# Design review: a nanobody against a glutaredoxin family protein

Target, a glutaredoxin family protein from sulfur-oxidizing symbionts: MVRLEFYYREGCHLCESMWHELGDYRSRNNLEFSCIDISRDESLETRYGDMVPVLAHGERVIGNYFLDPELLDAFLVNPD

Starting nanobody: QVQLQESGGGLVQAGGSLRLSCAASGSISGIYRMGWYRQAPGKQRELVAAITNNDYTVYANSVKGRFTISRDNAANTVYLQMNSLKPEDTAVYYCNVMIKRRGGRPYQYWGQGTQVTVSS

Folding the sequences together gives this model.
Amino acid sequence: MVRLEFYYREGCHLCESMWHELGDYRSRNNLEFSCIDISRDESLETRYGDMVPVLAHGERVIGNYFLDPELLDAFLVNPD
Amino acid sequence: QVQLQESGGGLVQAGGSLRLSCAASGSISGIYRMGWYRQAPGKQRELVAAITNNDYTVYANSVKGRFTISRDNAANTVYLQMNSLKPEDTAVYYCNVMIKRRGGRPYQYWGQGTQVTVSS
């Protein structure tokens, strides 16, 4: 089981687009997504406010703004 | 409006090392991702390594532990250090750069390719 964080802000067009594009990944049994609204946490706003949407694994930012399927697929082969 | 200048390819014996460089110039509003692809004769082009503007890196399984990608932001340059080279690493290596644009998907630019040949 691989756990990914999706950091977003309500009303963010790029956030909506990335979440939609993640559709195929969201249906996989070996992936779990935590969707986190950064507007509810001042430390997250400081860290990610200029970067949303952010797809991360722990402290590692896999990508932001747009989904990069080649990069995500490469990560999922060896998530460590 | 972006030009990529690749260098560092060549002929090397198995077990040897090469360092590829790719410098981006022109109308650069910001780099989203830089990376290296390779294509051997009769095969599909494959991603070798990429590095994002957040310093996240990925590698193809076949090169993990042998190749290292790095970047110099001030020079808009990406490097690929290739160690412990094998004959199966023989390919044309292409630089790929994704450039941010306002209100849209990043633009992609490709280098002309540099030949890497690893003799046994």
């Amino acid at each position: 089981m691989v756990r990914l964080e999706f950091y977003y802000r309500e009303g963010c067009h790029l956030c909506e687009s990335m979440w939609h594009e993640l559709g195929d990944y969201r249906s996989r049994n070996n992936l779990e997504f935590s969707c986190i609204d950064i507007s509810r946490d001042e430390s997250l706003e400081t860290r990610y406010g200029d970067m949303v949407p952010v797809l991360a694994h722990g402290e590692r930012v896999i990508g932001n703004y747009f989904l990069d399927p080649e990069l995500l697929d490469a990560f999922l082969v060896n998530p460590d | 409006q972006v030009q990529l200048q690749e260098s560092g390819g060549g002929l090397v014996q198995a077990g040897g090392s090469l360092r590829l460089s790719c410098a981006a110039s022109g109308s650069i509003s910001g780099i989203y991702r830089m990376g290296w692809y390779r294509q051997a004769p009769g095969k599909q082009r494959e991603l070798v390594a990429a590095i994002t503007n957040n310093d996240y890196t990925v590698y193809a399984n076949s090169v993990k532990g042998r190749f290292t990608i790095s970047r110099d932001n001030a020079a808009n340059t990406v490097y690929l250090q290739m160690n412990s080279l094998k004959p199966e690493d023989t390919a044309v290596y292409y630089c790929n750069v994704m450039i941010k644009r306002r209100g849209g998907r990043p633009y992609q630019y490709w280098g002309q390719g540099t030949q890497v040949t690893v003799s046994s």

The target site combined a strand region (Arg60 to Asn64), a loop (Phe66 to Asp68) and a helix bearing Glu70, Leu71, Ala74 and Phe75. Initially, the binder's CDR2 lay across strand and helix, its CDR1 reached Asn64, Asp68 and Glu70, and its CDR3 rested on Phe66. Numbering is sequential along each chain.

None of these binders was made or tested, so all structures and binding effects are predictions. Each round altered the reference, the best binder up to that point.

## 1. Position 56

Tyrosine 56 to phenylalanine left the binder much stronger in the prediction, and this became the reference. The CDR2 ring kept the target's Arg60, Val61, Ile62 and Phe75 and added Leu71, while binder Val58 reached Phe75. This largely nonpolar patch probably suited a ring with no hydroxyl to bury.

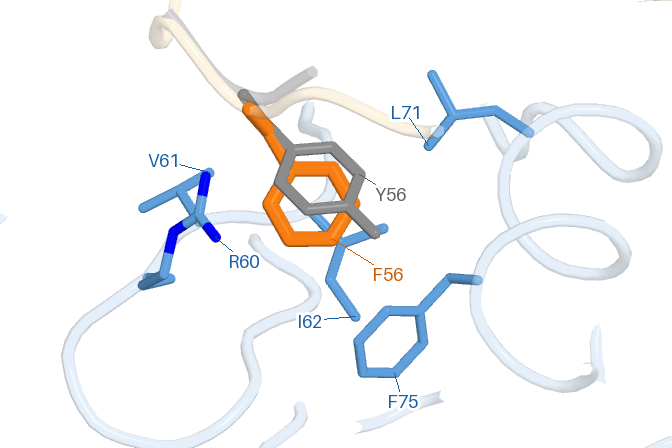
Tyrosine 56 to phenylalanine beside Arg60, Val61, Ile62, Leu71 and Phe75, with the old side chain gray, the new one orange and target residues blue. Dashes in these pictures mark polar contacts in a single prediction; the text counts only contacts that most of the models share.

## 2. Position 58

With valine 58 changed to leucine, the binder was predicted to grip far more loosely than the reference. Both CDR2 side chains touched the target's Leu71, Ala74 and Phe75, but binder Leu47 lost Glu70. The longer side chain may have fitted poorly against the helix.

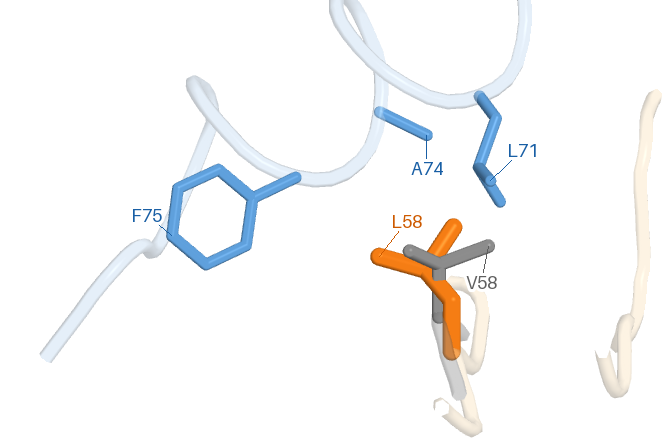
Valine 58 to leucine beside target Leu71, Ala74 and Phe75.

## 3. Position 103

Glycine 103 to methionine was probably a neutral change, as modelled, and was not kept. Neither residue at this CDR3 position made steady contact with the target.

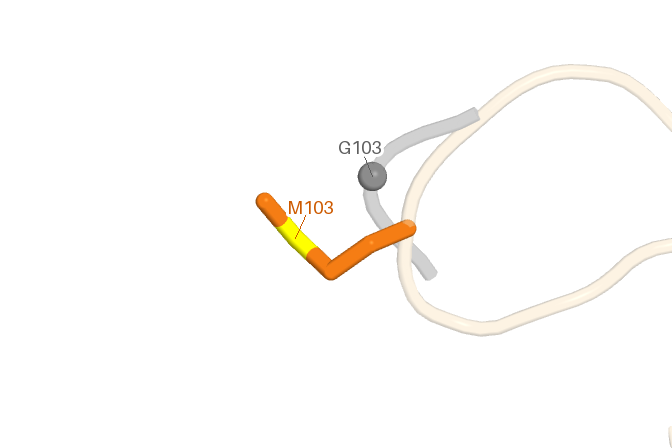
Glycine 103 to methionine, with no target residue near enough to draw.

## 4. Positions 33, 56 and 57

For arginine 33 to histidine, phenylalanine 56 to glutamine and threonine 57 to tyrosine, the predicted outcome was a large loss of affinity. Arg33 had formed salt bridges with the target's Asp68 and Glu70. In a different pose, His33 met Glu21 and Phe66 instead, Gln56 left the nonpolar patch for His13, and Tyr57 lost threonine's faint contact with Arg60. The individual effects could not be separated.

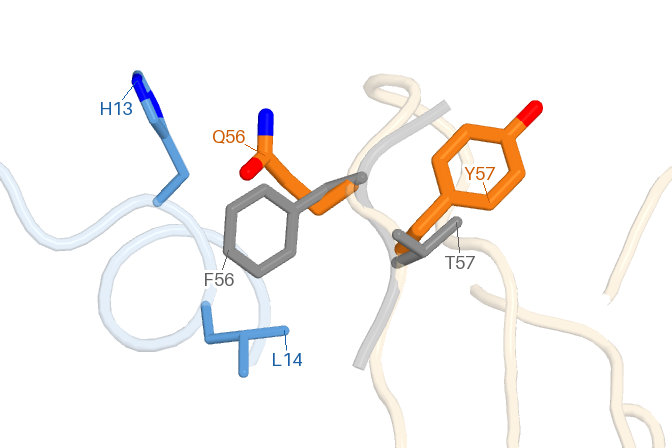
Phenylalanine 56 to glutamine and threonine 57 to tyrosine near target His13 and Leu14, with the old binder laid onto the new pose.

## 5. Position 102

Arginine 102 to glycine left an about equally good binder in the prediction, so the reference stood. Neither CDR3 residue held the target steadily. New contacts from binder Tyr32 to Phe66 and binder Lys100 to Tyr65 brought no evident benefit.

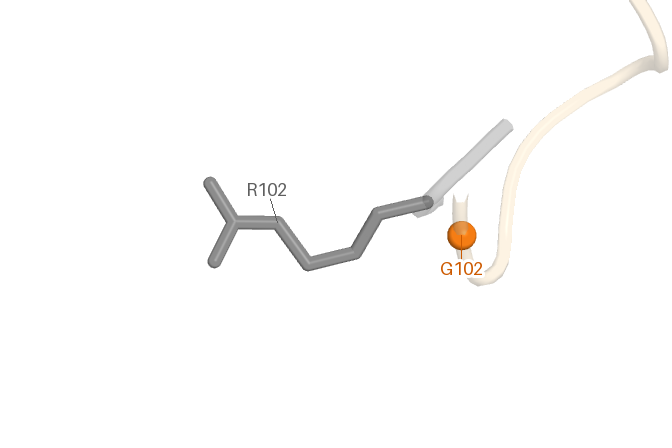
Arginine 102 to glycine, with no target residue within drawing range.

## 6. Position 32

Once tyrosine 32 became threonine, the binder was expected to grip about as tightly as the reference, which stayed. This CDR1 position lost its hydrogen bonding to the target backbone at Asn64 and Phe66. New packing by binder Met98 on Asp68 and binder Lys100 on Phe66 may have compensated.

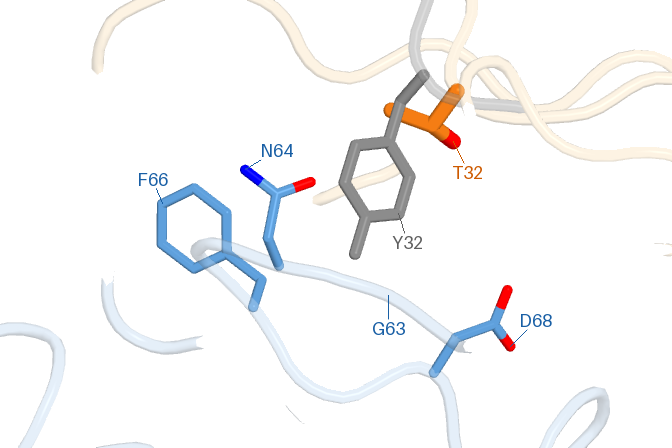
Tyrosine 32 to threonine beside target Gly63, Asn64, Phe66 and Asp68.

## 7. Positions 54, 98 and 106

Asparagine 54 to isoleucine, methionine 98 to glutamate and proline 106 to isoleucine probably made a much worse binder, with no reliable pose predicted. Asn54 had packed on the target's Val61 and hydrogen-bonded to Asn64, Met98 had grazed Asp68, and Pro106 had rested on Phe66. Isoleucine cannot supply that hydrogen bond, and glutamate might repel Asp68, but neither was tested alone.

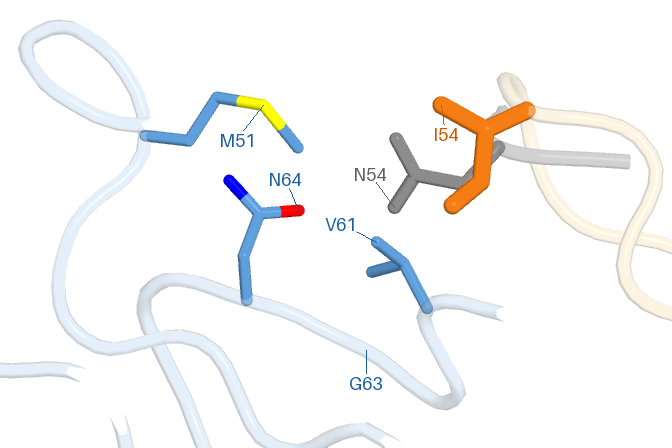
Asparagine 54 to isoleucine, laid onto the earlier pose, near target Met51, Val61, Gly63 and Asn64.

## 8. Position 33

For arginine 33 to tyrosine, the prediction was a large loss of affinity, without a dependable pose. Arginine had paired with the target's Asp68 and Glu70 and packed on Leu71. An uncharged ring presumably could not replace those salt bridges.

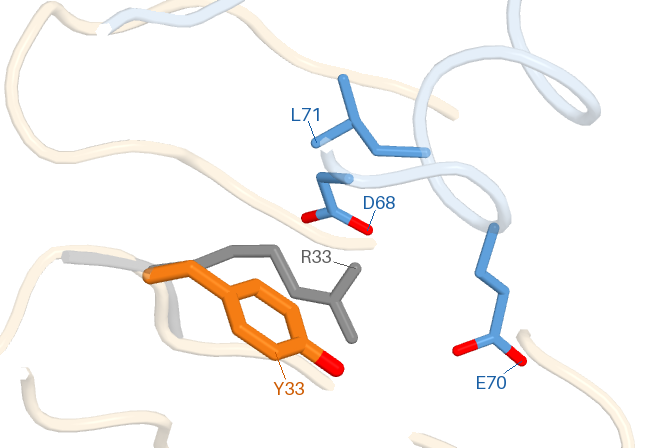
Arginine 33 to tyrosine, laid onto the earlier pose, near target Asp68, Glu70 and Leu71.

## 9. Position 33

Arginine 33 to methionine left a far weaker predicted binder, again with an uncertain pose. Methionine is long and flexible like arginine, so the result suggested that the target's acidic pair needed positive charge as well as reach.

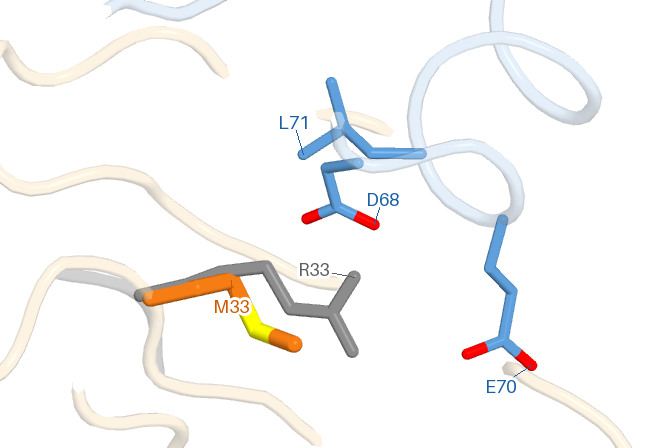
Arginine 33 to methionine, laid onto the earlier pose, near target Asp68, Glu70 and Leu71.

## 10. Positions 33, 56 and 108

With arginine 33 to tyrosine, phenylalanine 56 to arginine and glutamine 108 to aspartate, the modelled grip was far looser, and no trustworthy pose emerged. Tyr33 alone had already been very costly. Arg56 also brought charge to the nonpolar patch beside the target's Arg60, while Gln108 had offered no steady contact to lose.

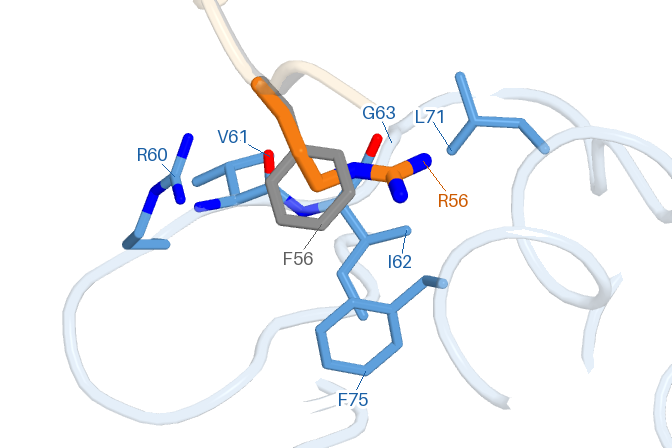
Phenylalanine 56 to arginine, laid onto the earlier pose, near target Arg60, Val61, Ile62, Leu71 and Phe75.

## 11. Positions 32, 33 and 54

Tyrosine 32 to leucine, arginine 33 to asparagine and asparagine 54 to leucine probably gave a much worse binder, as computed. Leu32 traded backbone hydrogen bonding for packing on the target's Phe66. Asn33 offered a hydrogen bond to Asp68 in place of the salt bridges, and Leu54 packed on Met51 and Val61 but lost Asn64. The added packing apparently could not offset the lost polar interactions.

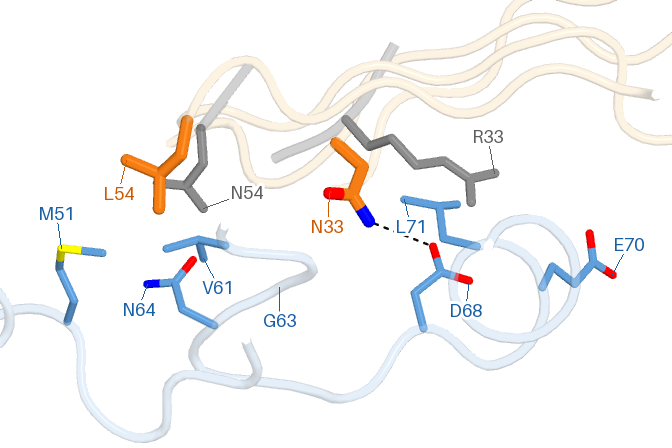
Asparagine 54 to leucine and arginine 33 to asparagine near target Met51, Val61, Asn64, Asp68 and Glu70.

## 12. Positions 56, 57 and 104

For phenylalanine 56 to tyrosine, threonine 57 to valine and glycine 104 to methionine, affinity was predicted to fall sharply, and the pose was unresolved. Restoring the hydroxyl reversed round 1 and plausibly contributed. Thr57 and Gly104 had only brushed the target's Arg60 and Phe66, respectively, and their share was unknown.

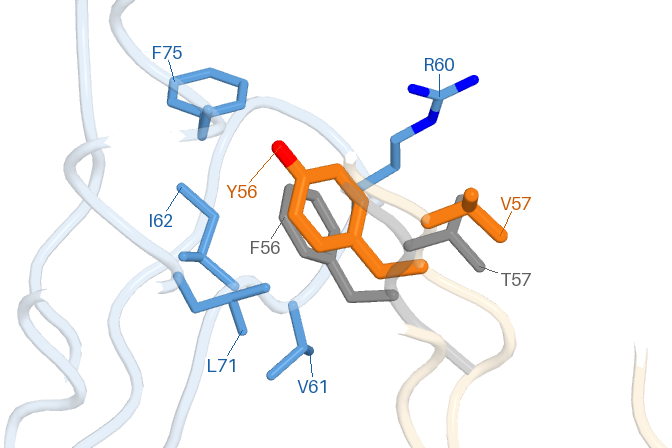
Phenylalanine 56 to tyrosine and threonine 57 to valine near target Arg60, Val61, Ile62, Leu71 and Phe75.

## 13. Position 106

Proline 106 to tryptophan left the binder much weaker in the prediction. Proline had packed on the target's Phe66, whereas tryptophan only skimmed Phe66 and Leu67, and the pose shifted. The bulky ring may have lacked room, or CDR3 may have needed proline's rigidity.

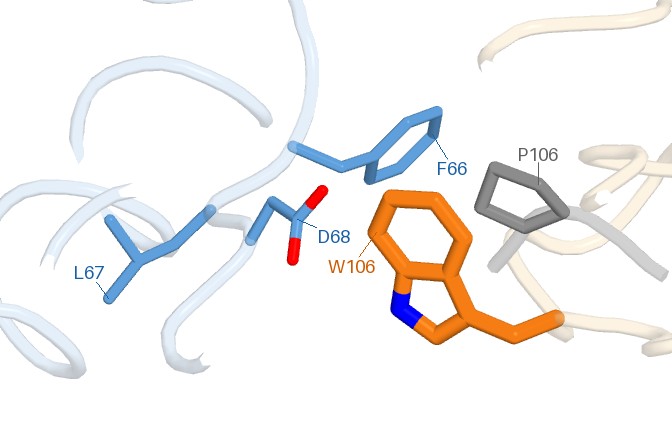
Proline 106 to tryptophan beside target Phe66, Leu67 and Asp68.

## 14. Positions 53, 55 and 104

After asparagine 53 to tyrosine, aspartate 55 to glutamine and glycine 104 to tyrosine, the expected grip was far looser, with no credible pose. Asn53 had grazed the target's Asn64, Gly104 had grazed Phe66, and Asp55 had made no steady contact. Such sparse contacts did not explain the loss, though the new rings might have crowded the interface.

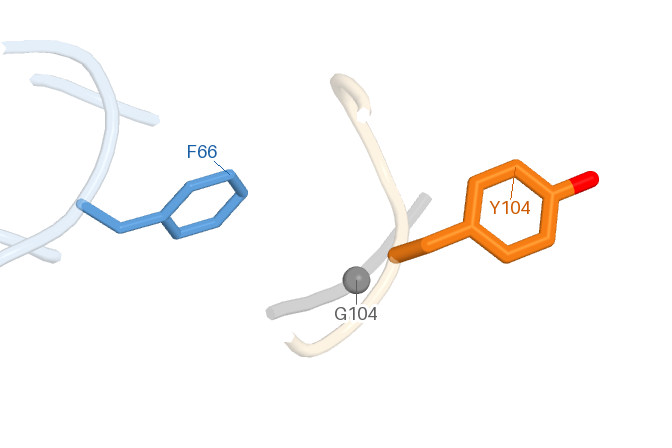
Glycine 104 to tyrosine, laid onto the earlier pose, near target Phe66.

## 15. Positions 28, 100 and 102

Isoleucine 28 to threonine, lysine 100 to arginine and arginine 102 to glycine probably made a better binder, as modelled, and all were carried into the new reference. Arg100 packed on the target's Phe66, where lysine had made no steady contact, and Gly102 brushed it. Position 28 stayed off the target, while binder Pro106 lost Phe66 and binder Leu47 lost Glu70.

Arginine's flat guanidinium group suits an aromatic ring, and Gly102 alone had been neutral. Arg100 was therefore a plausible contributor, but was never isolated.

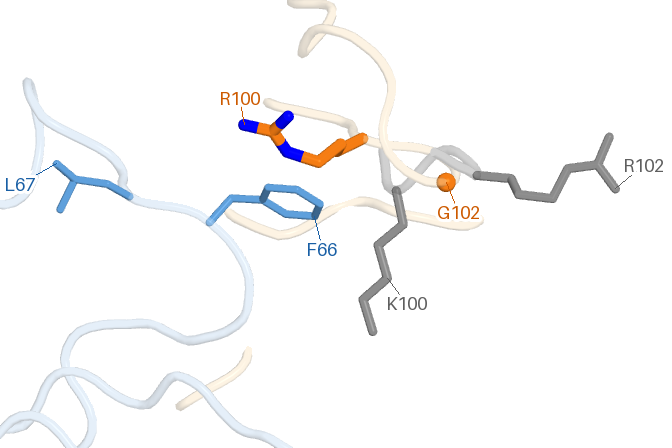
Lysine 100 to arginine and arginine 102 to glycine beside target Phe66 and Leu67.

## 16. Position 56

For phenylalanine 56 to leucine, the predicted outcome was a loss of affinity. Leucine kept the target's Arg60, Ile62 and Phe75 and touched Leu71, but lost Val61. Though nonpolar, it probably covered the patch less well than a flat ring.

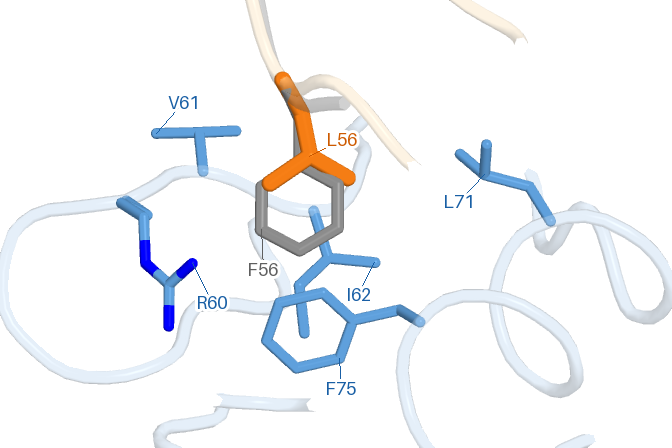
Phenylalanine 56 to leucine beside target Arg60, Val61, Ile62, Leu71 and Phe75.

## 17. Position 56

Phenylalanine 56 to serine left a far weaker predicted binder, in a different pose. Serine retained none of the ring's contacts, presumably being too small and polar for the patch.

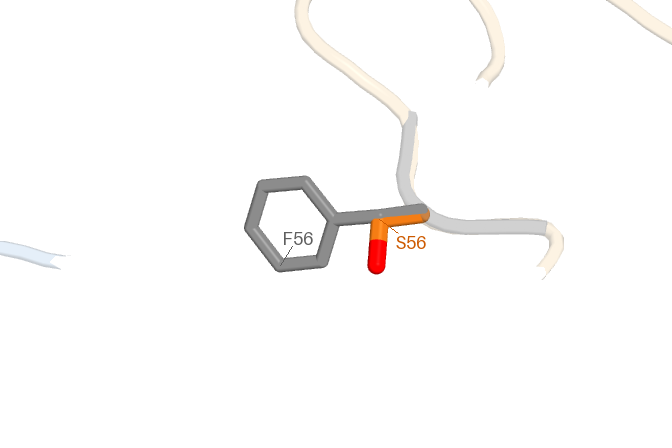
Phenylalanine 56 to serine, with the old binder laid onto the new pose and no target residue close enough to draw.

## The resulting design

The best design came from round 15 and carried Thr28, Phe56, Arg100 and Gly102. It was predicted to bind far better than the starting nanobody, with a confidently modelled interface.

Final sequence: QVQLQESGGGLVQAGGSLRLSCAASGSTSGIYRMGWYRQAPGKQRELVAAITNNDFTVYANSVKGRFTISRDNAANTVYLQMNSLKPEDTAVYYCNVMIRRGGGRPYQYWGQGTQVTVSS

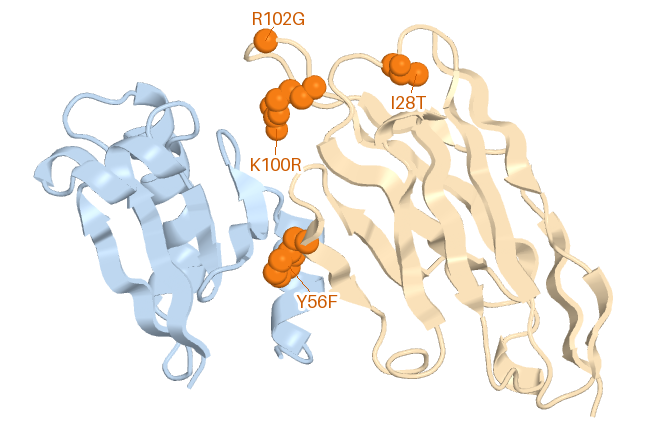
The final complex, with the target pale blue, the binder pale orange and side chains that differ from the start as orange spheres.

## What the target wants

The predictions favored binder Phe56 on the target's Arg60, Val61, Ile62 and Phe75, a compact Val58 against the helix, and a positively charged Arg33 at Asp68 and Glu70. Binder Arg100 on Phe66 and Asn54 at Val61 and Asn64 also looked useful, though neither was varied alone. The framework added untested polar contacts, from Tyr37 to the target's Glu70, Asn61 to Asn78, and Lys64 to Asn78 and Asp80.

The predictions argued against uncharged residues at binder position 33, polar or smaller side chains at 56, leucine at 58 and tryptophan at 106. Positions 32, 102 and 103 each tolerated the replacement tried there alone.